A binder at this site had to cover nonpolar side chains while accommodating the charges and backbone polar groups scattered among them. The target, a DUF952 domain-containing protein, presented a proline, leucines and a valine close to several glutamates, with aromatic and basic residues farther along the surface.

Target sequence: MALIFHLTYKDAWEAAKPTGEYAAPSLVEEGFIHCSKDIPQLLKVSARLYPGDANLLVLDVDLDKLNSPIKEEPSRSGEIYPHIYGMLNADAVVRERVLKVDADGQHFLEV

Starting binder, a 75-residue minibinder: QRLKKMFKDLKKKGKLPEIGEYDGYYEFKNKEEAKRALAFAMNSKDPEVRAEVKKFMKEAVKEAQKENKNKKPEY

The binder began with its second and third helices against the target and its C-terminal loop reaching toward target R76 and H34. All structures and binding outcomes here were predicted, with no affinity measurements behind them. Each candidate carried two replacements and was compared with the working design, the best so far, which it displaced only if predicted to bind better. Residues belong to the binder unless marked as the target's.

Following A39→F/A64→Q, the target was predicted to be bound less well than by the working design. A39 in helix 2 had rested on target P25, and A64 in helix 3 on target E30. The candidate could not be placed reliably. Either larger side chain may have crowded a close approach between helix and target.

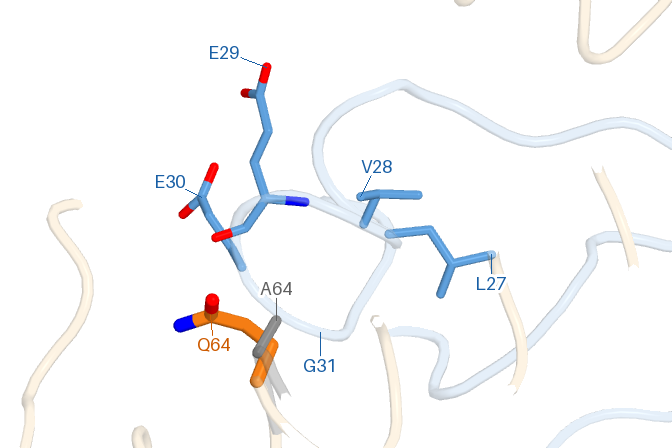
A64→Q beside target L27, V28, E29, E30 and G31, with the old side chain gray, the new one orange and target residues blue, as in all close-ups. Dashes in these pictures mark polar contacts in a single prediction; the text counts only contacts that most of the models share.

The modelled interaction of the E18→F/R36→E variant kept about the strength of the working design. Loop position 18 made no lasting contact with either side chain. In helix 2, R36 had lain against target Y9, whereas E36 sat near the like charge of target E29. Elsewhere M57 reached target M87 and K35 left target P25, so gains and losses may have balanced.

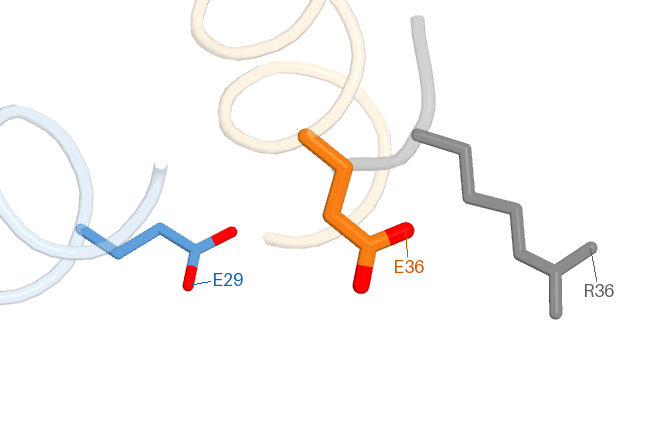
R36→E near target E29, with the old binder laid onto the new pose.

After Y22→N/R50→D, the binder showed rough parity in predicted affinity with the working design. Loop position 22 stayed off the target. R50 in helix 3 had touched target T19, and the shorter aspartate did not. Other contacts shifted in both directions, and the arginine's contact appeared dispensable.

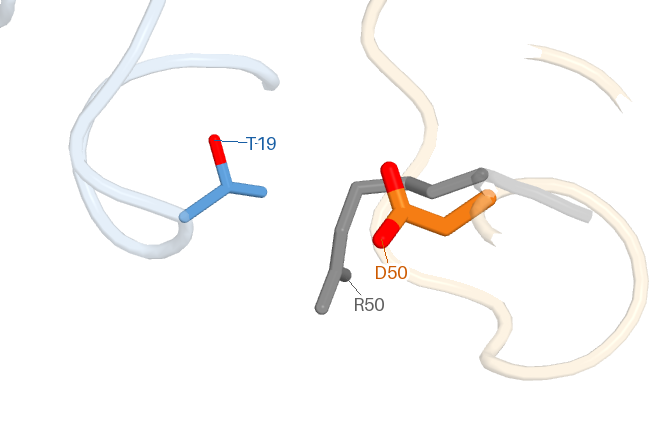
R50→D near target T19.

Upon R50→Q/A64→G, the complex was predicted to form far less readily. The old residues had met target T19 and E30, respectively, and no dependable arrangement emerged without them. Since position 50 had accepted aspartate, glycine was the likelier cause: it removes the methyl group that met target E30 and tends to destabilize helices.

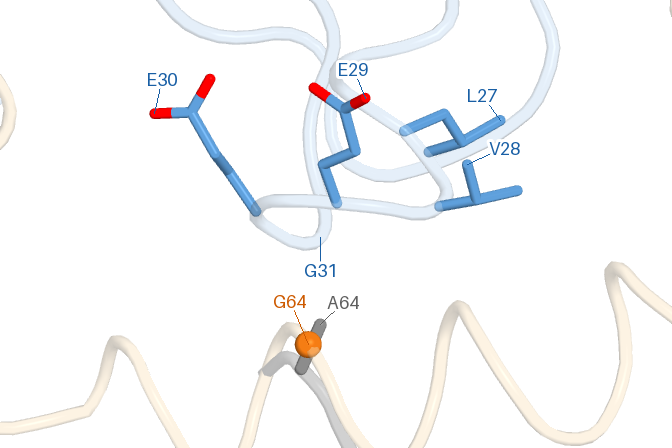
A64→G beside target L27, V28, E29, E30 and G31.

Carrying F40→L/N68→R, the binder formed a modelled interaction that roughly matched that of the working design. Leucine in helix 2 lay against target D11, as phenylalanine had. In helix 3, N68 had hydrogen-bonded to the backbone of target E30. R68 instead touched target F32, formed a salt bridge with target E73 and hydrogen-bonded to target Y85. These additions brought no net benefit, perhaps because exposed polar contacts compete with water.

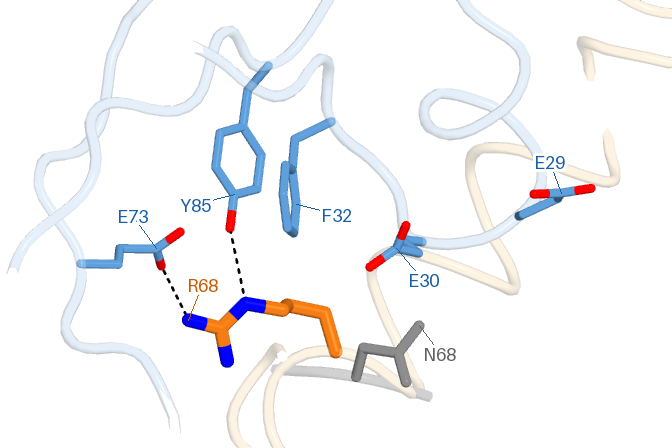
N68→R among target E29, E30, F32, E73 and Y85.

With A64→H/E74→F, predicted binding went down. A64 had sat against target E30, and E74 in the terminal loop had formed a salt bridge with target R76. The candidate's position on the target was uncertain. Histidine's bulk and phenylalanine's lack of charge were both plausible causes.

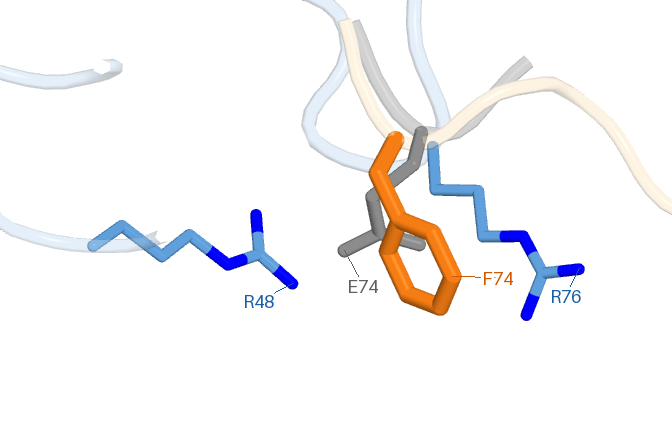
E74→F near target R48 and R76.

Following F40→Y/V61→L, the target was expected to be bound more weakly than by the working design. F40 had contacted target D11, while V61 in helix 3 had nestled against target L27 and V28. No trustworthy complex resulted. The earlier tolerance of leucine at 40 pointed tentatively to the longer side chain at 61, though tyrosine's hydroxyl could also have contributed.

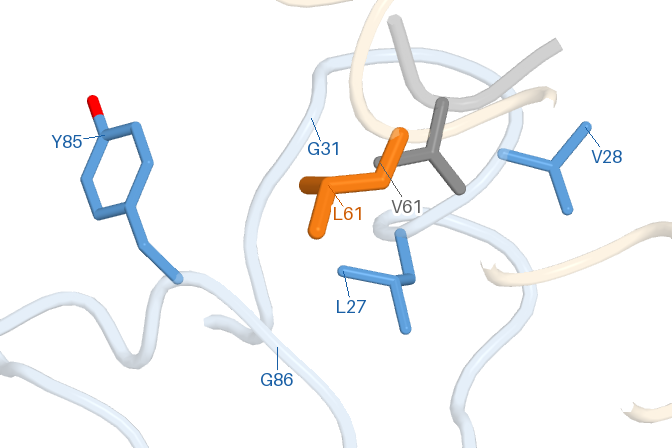
V61→L beside target L27, V28, G31, Y85 and G86.

The V61→M/Q65→K variant lost much of the working design's predicted interaction strength. Near the valine's contact with target L27 and V28, Q65 had lain against target G31 and Y85 and hydrogen-bonded to that glycine's backbone. The new binding mode was unresolved. Lengthening one side chain and exchanging a neutral amide for a charge may have disturbed adjacent turns of helix 3.

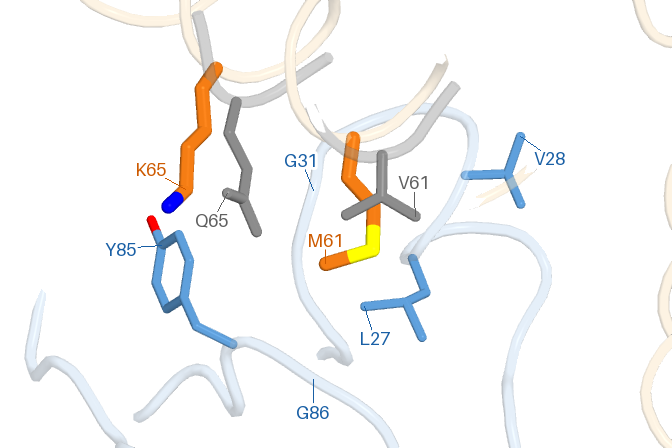
V61→M/Q65→K beside target L27, V28, G31, Y85 and G86.

After R50→Y/V61→W, the binder showed a loss in predicted affinity relative to the working design. Aromatic rings replaced the residues that had met target T19 and the target's L27/V28 patch, and the model found no convincing fit. Leucine, methionine and tryptophan at 61 had all accompanied losses, suggesting limited room there, although none was tested alone.

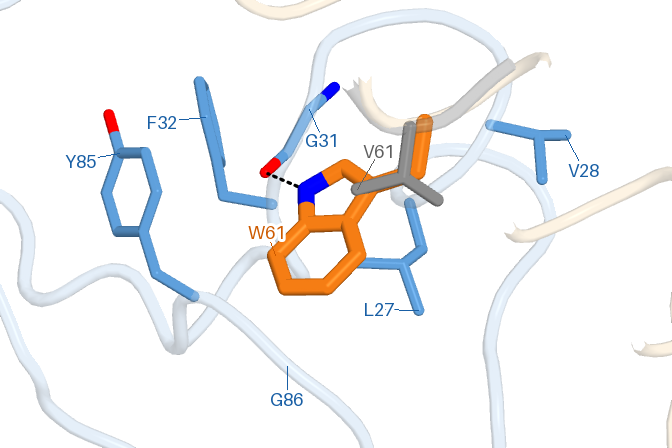
V61→W beside target L27, V28, G31, F32, Y85 and G86.

Upon N43→F/E74→R, the modelled complex formed less readily. N43 in helix 2 had touched target A15, A16 and Y22 and hydrogen-bonded to the backbone of target A23. Phenylalanine spread farther, onto target T19 and E21, but could not make that bond. R74 traded a salt bridge for a positive charge beside target R48 and R76. Repulsion and the missing hydrogen bond probably outweighed the wider packing.

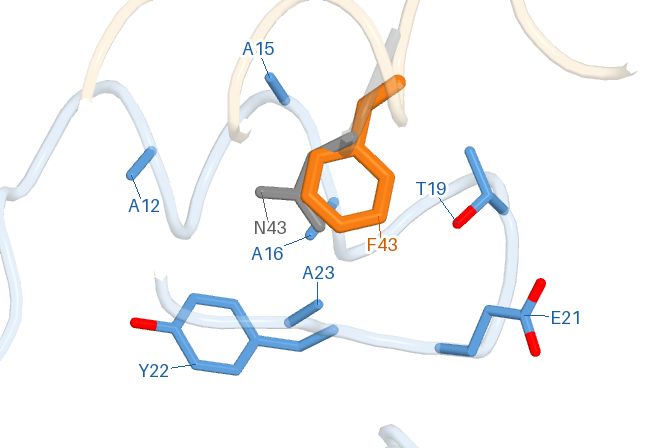
N43→F among target A12, A15, A16, T19, E21, Y22 and A23.

Carrying K35→A/K72→L, the binder formed an interaction predicted to be far stronger than that of the working design. Alanine in helix 2 preserved the contact with target P25. In the terminal loop, leucine retained lysine's contacts with target S75 and R76, including the backbone hydrogen bond, and added target P74. Helix 1 also engaged, with R2 hydrogen-bonding to target E29 and L3 meeting target P25, while a few contacts elsewhere lapsed.

Nonpolar groups plausibly suited both target prolines, and removing K72 may have eased repulsion from target R76, but the two effects could not be separated. This candidate became the working design.

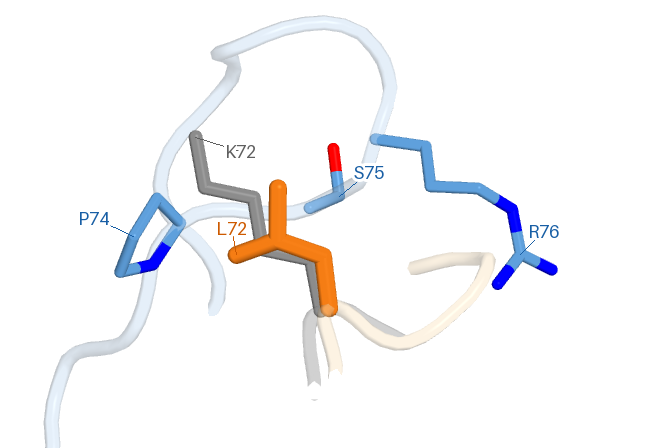
K72→L beside target P74, S75 and R76.

With K54→M/Y75→F, predicted binding stayed about level with the new working design. K54 in helix 3 no longer had a persistent partner, and methionine reached target M87. The terminal phenylalanine reproduced tyrosine's packing against target H34, V45, L49 and Y81, along with its backbone hydrogen bonds to target H34 and H83. The hydroxyl therefore seemed unnecessary.

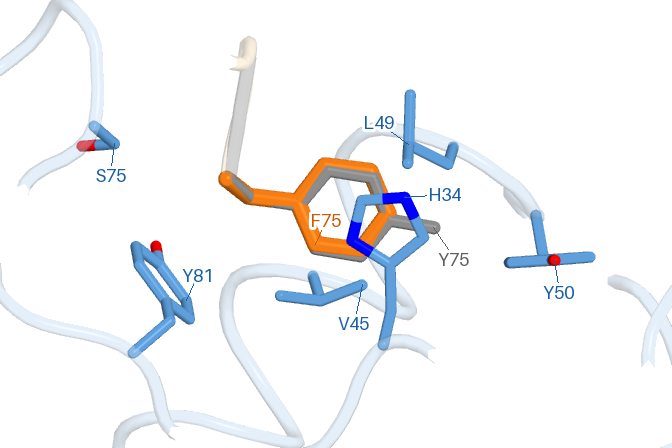
Y75→F among target H34, V45, L49, Y50, S75 and Y81.

Following R2→E/A34→G, the target was predicted to be bound far less well than by the working design. R2 had touched target V28 and made backbone-mediated hydrogen bonds with target E29, while A34 in helix 2 had grazed target P25. Neither new residue held a contact, and K31 and N43 lost hydrogen bonds too. Glutamate was probably unwelcome near the acidic target E29, and glycine may have loosened the helix.

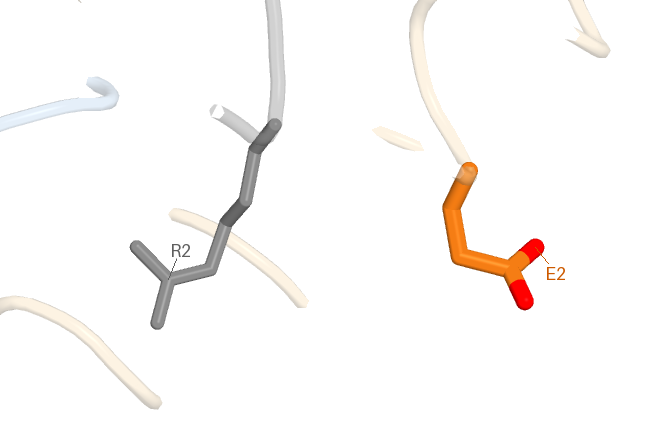
R2→E, with the old binder laid onto the new pose and no target residue near enough to draw.

The modelled interaction of the N43→Q/E74→L variant fell well short of the working design's strength. N43, which now hydrogen-bonded to target T19, gave way to a longer amide that touched only target A15. E74 had formed salt bridges with target R48 and R76, which leucine merely brushed. Both polar losses could have mattered, since glutamine offers similar chemistry at a different reach and leucine cannot pair with arginine.

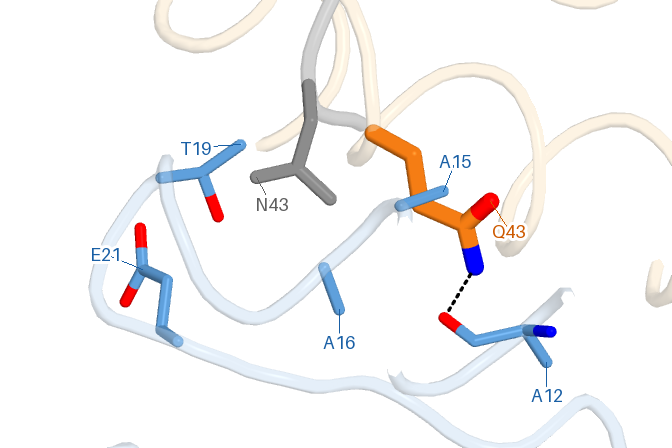
N43→Q near target A12, A15, A16, T19 and E21.

After R2→L/L3→F, the binder was expected to have lower affinity than the working design. Leucine at 2 lost the arginine's contacts with target V28 and E29. L3 had touched target P25 and bonded through its backbone to target E29, whereas F3 only lay against target V28. Helix 1 apparently gained too little from that packing to replace its hydrogen bonds.

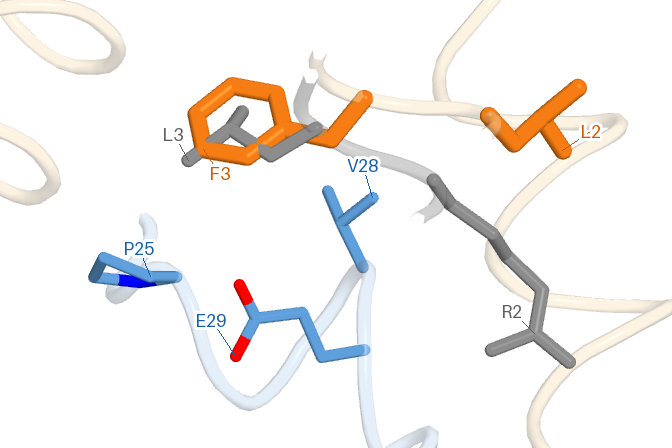
R2→L/L3→F near target P25, V28 and E29.

Upon E74→Y/Y75→L, the complex was predicted to form much less readily. Neither new residue stayed on the target. The salt bridges to target R48 and R76 disappeared, as did the ring's packing and the backbone bonds to target H34 and H83. L72 also left target P74. The acid and the ring may together have held the tail in place, so that even its backbone contacts depended on side chains.

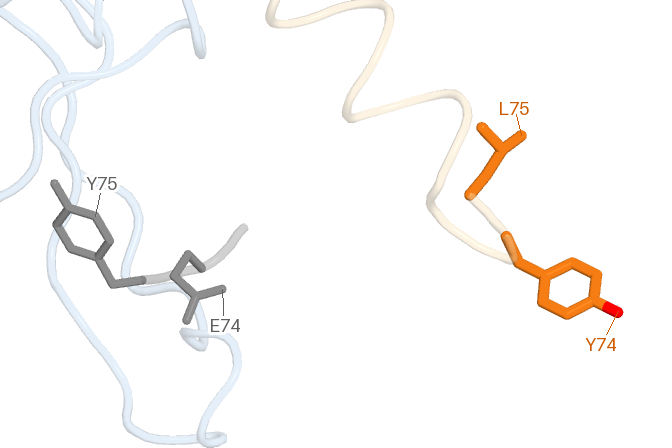
E74→Y/Y75→L, with the old binder laid onto the new pose and no target residue within drawing range.

Carrying L38→Y/A64→D, the binder made a far weaker predicted interaction than the working design. L38 in helix 2 had covered target A23, A24 and P25, and A64 had met target E30. No reliable placement was obtained. Tyrosine may have been too large for that nonpolar patch, and aspartate would have brought a like charge toward target E30.

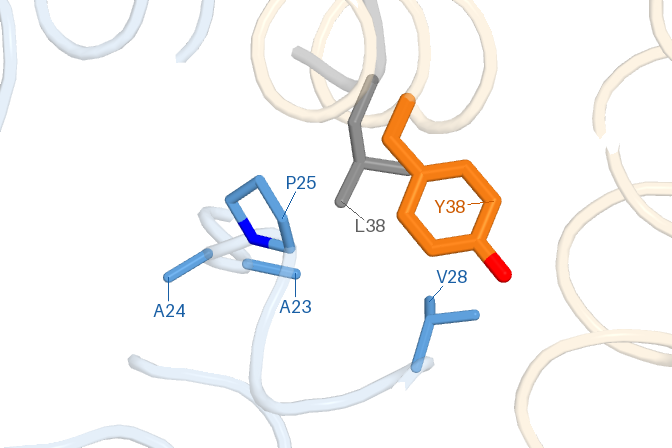
L38→Y near target A23, A24, P25 and V28, with the variant laid onto the earlier design's pose.

With K31→P/F56→L, predicted binding went up. Proline kept lysine's packing against target Y9 and Y50 but gave up a hydrogen bond to the backbone of target L49. In helix 3, F56 had only skimmed target V28, and leucine stayed clear. A34 settled onto target P25 as L3 left it, and M57 reached target A23. These modest shifts did not clearly explain the gain, although proline may have steadied the start of helix 2. Both replacements were kept.

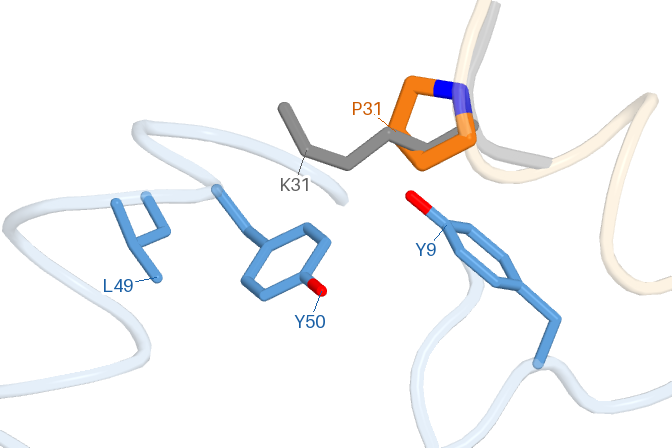
K31→P beside target Y9, L49 and Y50.

That candidate was the best overall. With K31→P/K35→A/F56→L/K72→L, it had a confidently modelled interface and was predicted to bind far better than the starting design.

Final sequence: QRLKKMFKDLKKKGKLPEIGEYDGYYEFKNPEEAARALAFAMNSKDPEVRAEVKKLMKEAVKEAQKENKNKLPEY

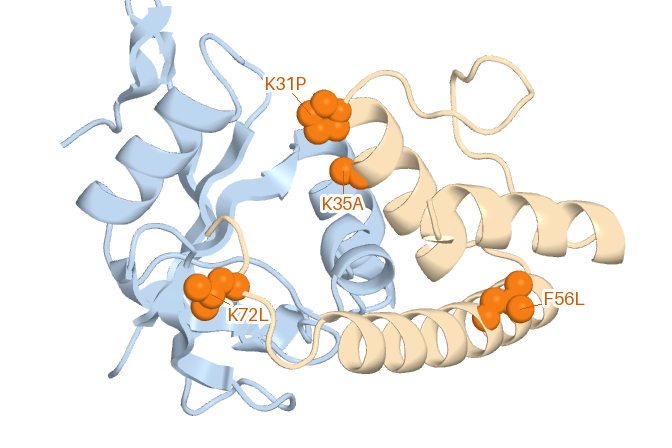
The final complex, with the target pale blue, the binder pale orange and side chains that differ from the start shown as orange spheres.

The predictions favored close nonpolar packing along the target's A23–V28 stretch, supplied by A34, A35, L38, M57 and V61, with A64 against target E30. Proline at 31, against the target's tyrosines, and leucine at 72, beside target P74, belonged to the improved designs. At the tail, the models preferred an acid at 74 facing target R76 and an aromatic ring at 75, either tyrosine or phenylalanine. They also favored retaining R2 and L3 at target E29, the short amide of N43 at target T19, and Q65 at the backbone of target G31.

The changes to avoid, by these predictions, were extra bulk at 38, 39, 61 or 64, glycine at 34 or 64, an acid at 2 or 64, and loss of the tail's negative charge or ring. Positions 18, 22, 36, 50, 54 and 68 appeared more permissive. Because replacements always came in pairs, each single-position preference remained an inference.